Interviewer: How does a nanobody grip a site where exposed leucines lie among acidic side chains and arginines? The target is a TIGR02450 family Trp-rich protein from Gammaproteobacteria.

Target: MSQIEPSAAGCPPNRFNPRKLRLSKWTARQPRNREKHFLVVELLEDEAGNLLAVELQAVYSGRSQCLDWRELRDGARWRMGWH

Starting nanobody: QVQLVESGGGLVQPGGSLRLSCVASGFNESGIIFSEYGWFRQAPGKEREGLSRITTGESGVSSYSDSVKGRFTISRDNAKNTVYLQMNSLKPEDTAVYYCARTVIDRRTRKAYDYWGQGTQVTVSS

In silico complex, binder last:
């Protein structure tokens, strides 16, 4: 049974195939440092090939951050696509 | 010299609680772009079992194996480079050596590297 539930009213969890995240577009629902739109530029795996993290690059600044790919499931923080 | 050191193991009665700690030292934190800690255990004659994990990023994502979900809680204190495992409602089958592990992704190589502690014994017995 999935434990994914909306973390805020009206924001359902994002559903996606994590293996297909490369080049996907994302919008931060609460932008910081004028960084609202993001692109997944890389998938980061452990030695066994299990996905650990994604490199998420802000379009505005070009800055990257690496985060657990499961964070993108949180619809209160992230929305699929550029909006 | 990179090191993970577990502590807090010991003998406890069924139904009791223990809190394990794992202190990380010697890591070049500015050279790490992603990291997570995990707790594992190995009982005699059994394969090592993953129990829980937590990431060190701002959000701190955690997860649990079904065998400990609801009884064990992982937490972290990034300022102290320490991760904890609170173990409640302990059962004799929880008897094992408990290991802390850390996986880091290096900024330069962009590869994952695993590090392991020496383990701490937990014994649950009447």

Designer: It has to cover greasy surface while accommodating both kinds of charge. None of these binders has been made or assayed, so structures and outcomes alike are computed. Numbering runs sequentially along each chain, not by an antibody scheme.

Interviewer: What does changing the binder's Asp114 to Thr do in CDR3?

Designer: It is predicted to strengthen binding. Aspartate puts a negative charge near the target's Glu47. Threonine removes that likely repulsion, and the residue hydrogen-bonds to Glu47 through both side chain and backbone. This mutant becomes the best design so far.

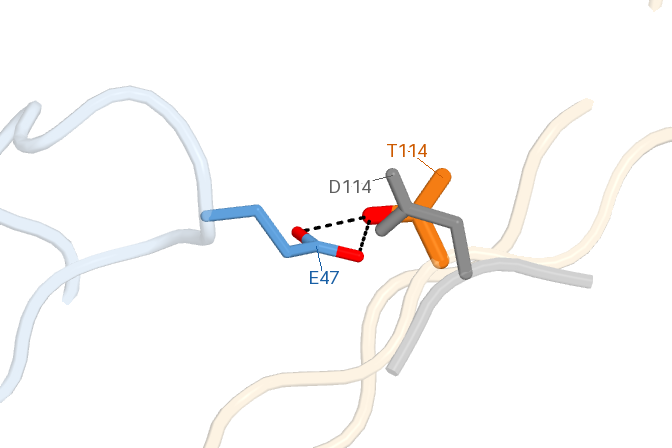
Asp114 to Thr beside target Glu47, with the old side chain gray, the new one orange and target residues blue. In every panel, a dashed line is a polar contact in that particular model; a bond that most other predictions lack is treated as absent in the text.

Interviewer: And Glu36 to Ile, in CDR1?

Designer: Binding is predicted to weaken, so glutamate stays. It lies near the target's like-charged Asp68, whereas isoleucine only grazes that residue and Leu52. These contacts don't explain the loss.

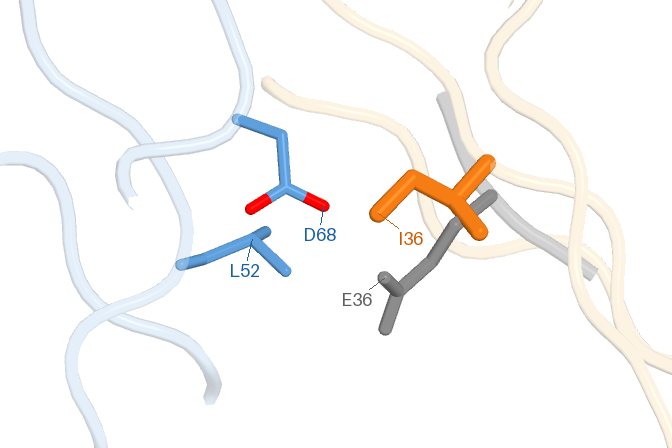
Glu36 to Ile, with target Leu52 and Asp68.

Interviewer: What about Ala112 to Tyr in CDR3?

Designer: That substitution is predicted to weaken binding greatly. Alanine rests against the target's Asp46, and with tyrosine no reliable complex emerges. There is probably too little room for a ring, and alanine is kept.

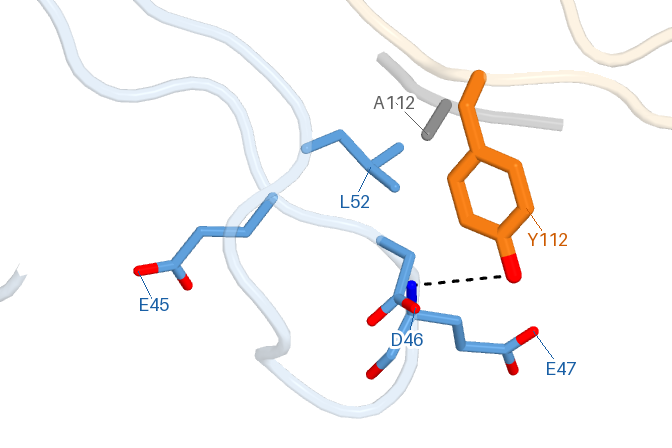
Ala112 to Tyr, with target Glu45, Asp46, Glu47 and Leu52.

Interviewer: Next door, Tyr113 to Phe?

Designer: Predicted binding is essentially unchanged. Either ring only brushes the target's Glu47, so the hydroxyl seems to contribute little. Tyrosine remains.

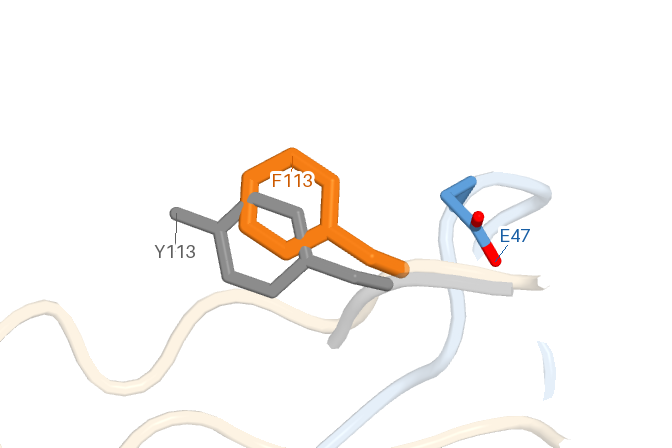
Tyr113 to Phe beside target Glu47.

Interviewer: Suppose CDR2 takes Arg53 to His, Glu58 to Arg and Ser59 to Asn, while CDR3 takes Ile105 to Asn?

Designer: Together they are predicted to weaken binding sharply, and none is kept. The original residues all engage the target: Arg53 pairs with Asp68, Glu58 with Arg32, Ser59 hydrogen-bonds to Glu71 and Arg77, and Ile105 covers Leu44 and Leu52. The mutant has no dependable placement, and no single substitution can be blamed.

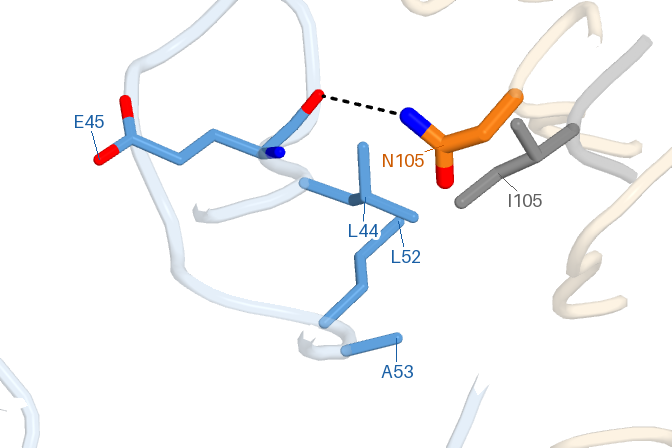
Ile105 to Asn, with target Leu44 and Leu52.

Interviewer: What happens with Glu58 to Tyr alone?

Designer: It is predicted to weaken binding. The salt bridge to the target's Arg32 disappears, and tyrosine finds no lasting partner. The binder's Phe34 also loses contact with target Leu67.

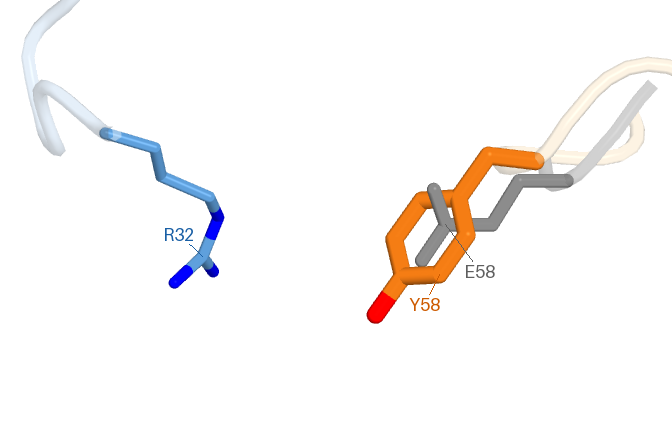
Glu58 to Tyr beside target Arg32.

Interviewer: And Glu58 to Ser?

Designer: Here too, binding is predicted to weaken. Serine makes no stable contact, and the binder's Val61 comes away from target Asp68. Since large and small neutral replacements both lose ground, the charge pairing with Arg32 probably matters. Glu58 stays.

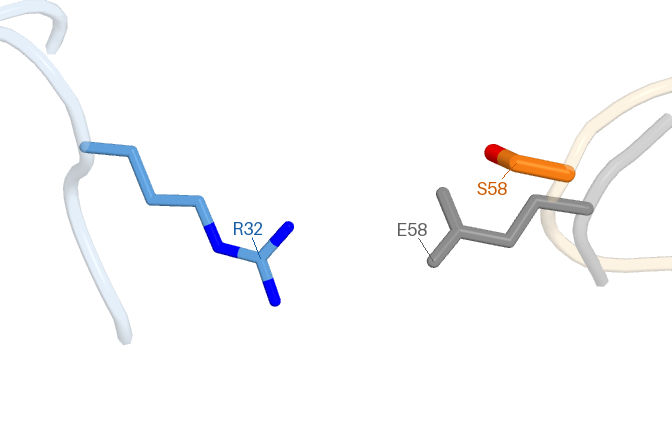
Glu58 to Ser beside target Arg32.

Interviewer: How does Phe34 to Asp fare in CDR1?

Designer: A severe weakening of binding is predicted, so phenylalanine is retained. Its ring lies across the target's Leu52, Ala53, Leu67 and Asp68, while the mutant yields no credible complex. Aspartate would presumably put charge against greasy surface and beside another acid.

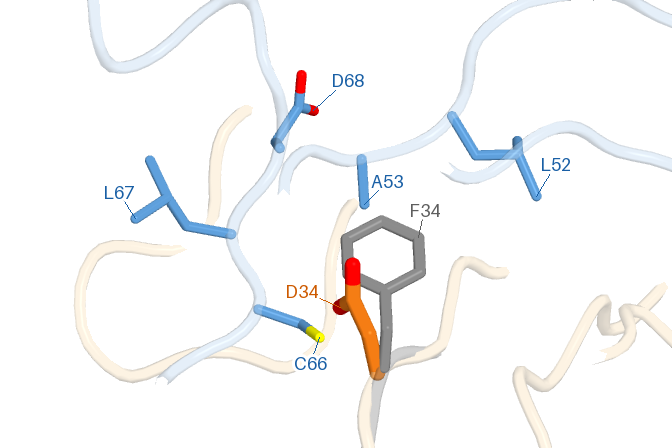
Phe34 to Asp, overlaid on the earlier pose, with target Leu52, Ala53, Leu67 and Asp68.

Interviewer: What of Glu36 to Met, Thr55 to Ser, Ser59 to Val and Thr114 to Asn, spanning all three loops?

Designer: This set is predicted to strengthen binding and becomes the best design so far. Ser55 stays against the target's Asp68 and adds a hydrogen bond. Val59 packs against target Glu71 and Arg77, where serine hydrogen-bonded; even charged side chains offer carbon surface. Met36 skims Asp68 and Arg70, Asn114 gives up the bonds to Glu47, and the binder's Arg53 loses both its salt bridge and its proximity to target Arg70. The CDR2 substitutions may supply the gain, but none is isolated.

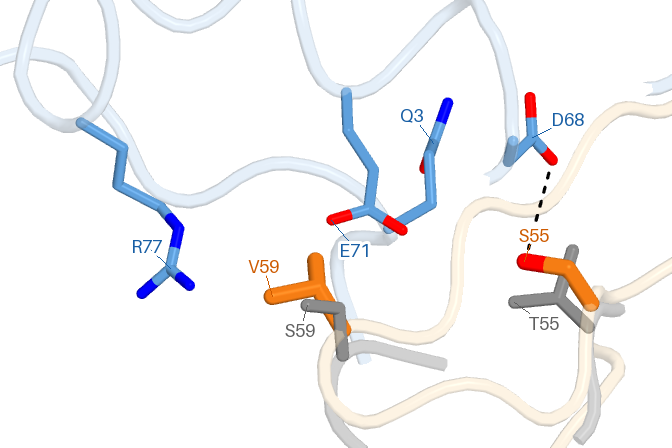
Ser59 to Val and Thr55 to Ser, with target Asp68, Glu71 and Arg77.

Interviewer: From there, Phe34 to Asn?

Designer: It is predicted to weaken binding drastically and is dropped. The ring's packing gives way to no trustworthy arrangement at all. Asparagine is neutral, so losing the large hydrophobic ring is the likelier common cause for both Phe34 mutants.

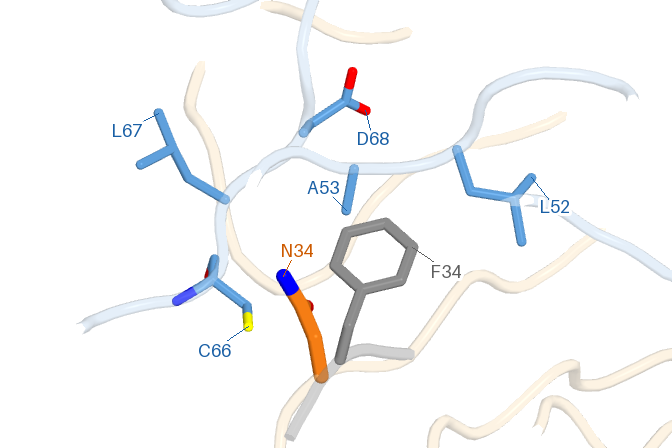
Phe34 to Asn, overlaid on the earlier pose, with target Leu52, Ala53, Leu67 and Asp68.

Interviewer: And Ser62 to Thr in CDR2?

Designer: Predicted binding holds about level, and serine stays. Both residues lightly touch the target's Arg70. Elsewhere, small shifts may cancel: the binder's Met36 gains packing with Leu52, while Ser55 loses its hydrogen bond and Arg53 approaches Arg70.

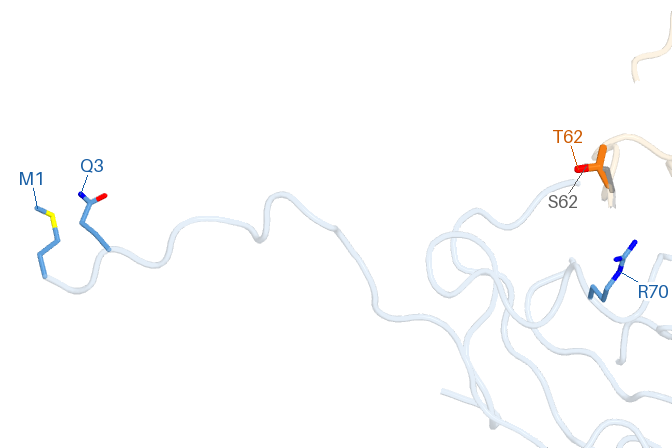
Ser62 to Thr, with target Met1, Gln3 and Arg70.

Interviewer: Within CDR2, what about Ser55 to Thr, Glu58 to Arg, Val59 to Ala and Val61 to Ala?

Designer: That combination is predicted to weaken binding greatly and is set aside. Arg58 replaces a salt bridge with positive charge near the target's Arg32 and Arg77. Thr55 lacks the hydrogen bond, Ala59 scarcely reaches the target, and Ala61 keeps only Glu71, losing Asp68 and Arg70, including a backbone hydrogen bond. The binder shifts, plausibly through both repulsion and lost packing.

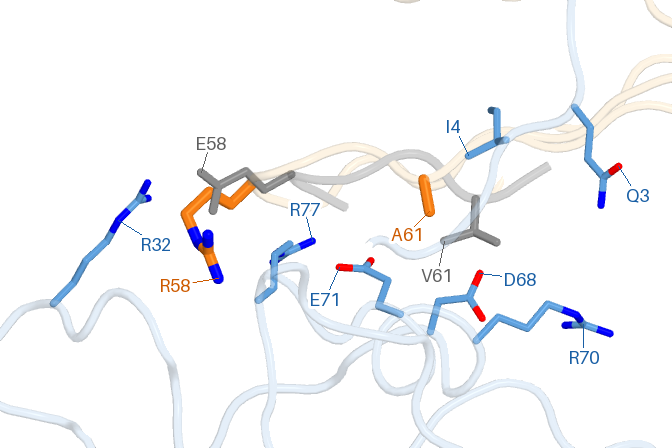
Val61 to Ala and Glu58 to Arg, with target Arg32, Asp68, Arg70, Glu71 and Arg77.

Interviewer: Take Gly31 to Ser, Ser55 to Thr, Val59 to Ala and Ser62 to Thr. What follows?

Designer: Binding is predicted to weaken, so nothing carries forward. Neither Ser31 in CDR1 nor Thr62 holds a target contact. Thr55 loses the hydrogen bond to Asp68, Ala59 loses Arg77, and Val61 stops packing against Arg70. Those losses may outweigh the return of the binder's Arg53 salt bridge.

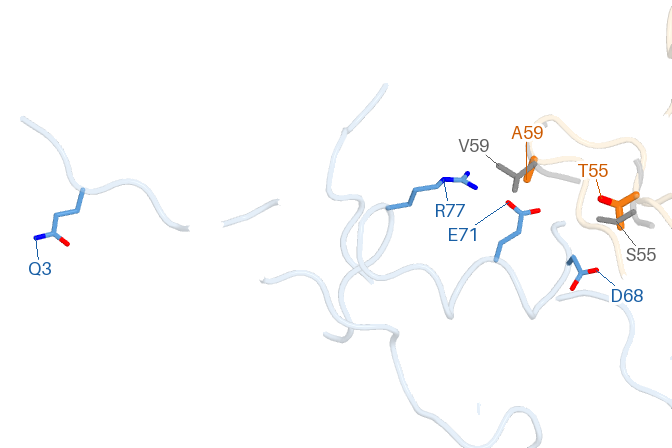
Val59 to Ala and Ser55 to Thr, with target Asp68, Glu71 and Arg77.

Interviewer: What does Met36 to Glu do?

Designer: Restoring glutamate is predicted to strengthen binding, giving the best design so far. It merely brushes the target's Leu52, where methionine skimmed Asp68 and Arg70. The binder's Arg53 regains its bridge to Asp68 and packs against Arg70 despite their like charges, while Phe34 loses Leu67. Glutamate outperforms both isoleucine and methionine, perhaps indirectly, but its own contacts don't show why.

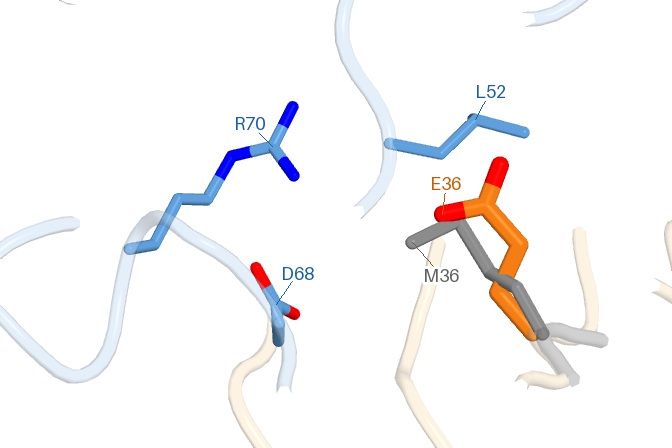
Met36 to Glu, with target Leu52, Asp68 and Arg70.

Interviewer: How about Glu36 to Asp, Arg53 to Glu, Ile105 to Asn and Ala112 to Ile?

Designer: These are predicted to weaken binding severely and are discarded. No convincing complex forms, so the reasons are guesses: Glu53 may repel the target's Asp68, Asn105 would put a polar group against Leu44 and Leu52, and Ile112 may crowd Asp46.

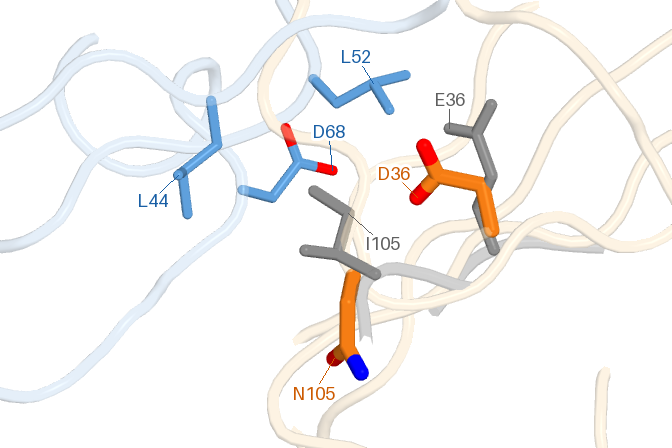
Ile105 to Asn and Glu36 to Asp, overlaid on the earlier pose, with target Leu44, Leu52 and Asp68.

Interviewer: And Ile32 to Tyr, Ser55 to Ile, Val59 to Gly and Ser62 to Thr?

Designer: Much weaker binding is predicted, with no reliable docked structure, and the mutant is not kept. The binder's Ile32 and Ser62 have no persistent contacts to lose. Ile55 cannot make serine's hydrogen bond to target Asp68, and Gly59 has no side chain to lay against Glu71 and Arg77, though any of the four could contribute.

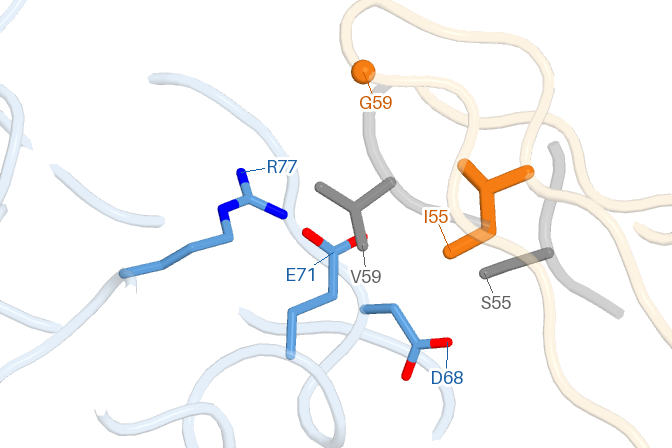
Ser55 to Ile and Val59 to Gly, with target Asp68, Glu71 and Arg77.

Interviewer: Which design ranks highest overall?

Designer: The one with Glu36 restored. It differs from the start by Thr55 to Ser, Ser59 to Val and Asp114 to Asn, and is predicted to bind far more strongly, with a confidently modelled interface.

Its sequence: QVQLVESGGGLVQPGGSLRLSCVASGFNESGIIFSEYGWFRQAPGKEREGLSRISTGEVGVSSYSDSVKGRFTISRDNAKNTVYLQMNSLKPEDTAVYYCARTVIDRRTRKAYNYWGQGTQVTVSS

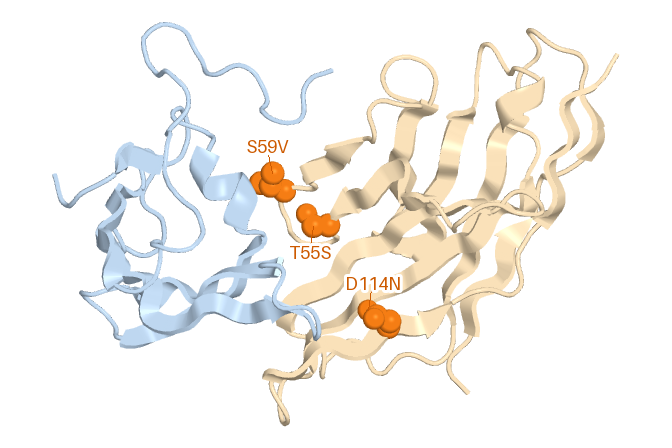
The final complex, with the target pale blue, the binder pale orange and side chains that differ from the start as orange spheres.

Interviewer: So what does this target want from a binder?

Designer: The predictions favor hydrophobic cover for its leucine patch, with the binder's aromatic Phe34 over Leu52 and Ala53, Ile105 over Leu44 and Leu52, and Ile33 nearby on Cys66. Around that, they favor complementary charges: binder Glu58 with target Arg32, Arg53 with Asp68, and Arg110 with Glu55. Ile33 and Arg110 are never varied, so their case rests on contacts alone.

In CDR2 they favor a small hydrogen-bonding Ser55 at Asp68 and valines at 59 and 61 against Arg70, Glu71 and Arg77, though that evidence comes from combined substitutions. Binder position 36 does best as glutamate, while 114 appears better neutral near Glu47. They argue against small polar residues at 34, bulk at 112 and giving up the negative charge at 58.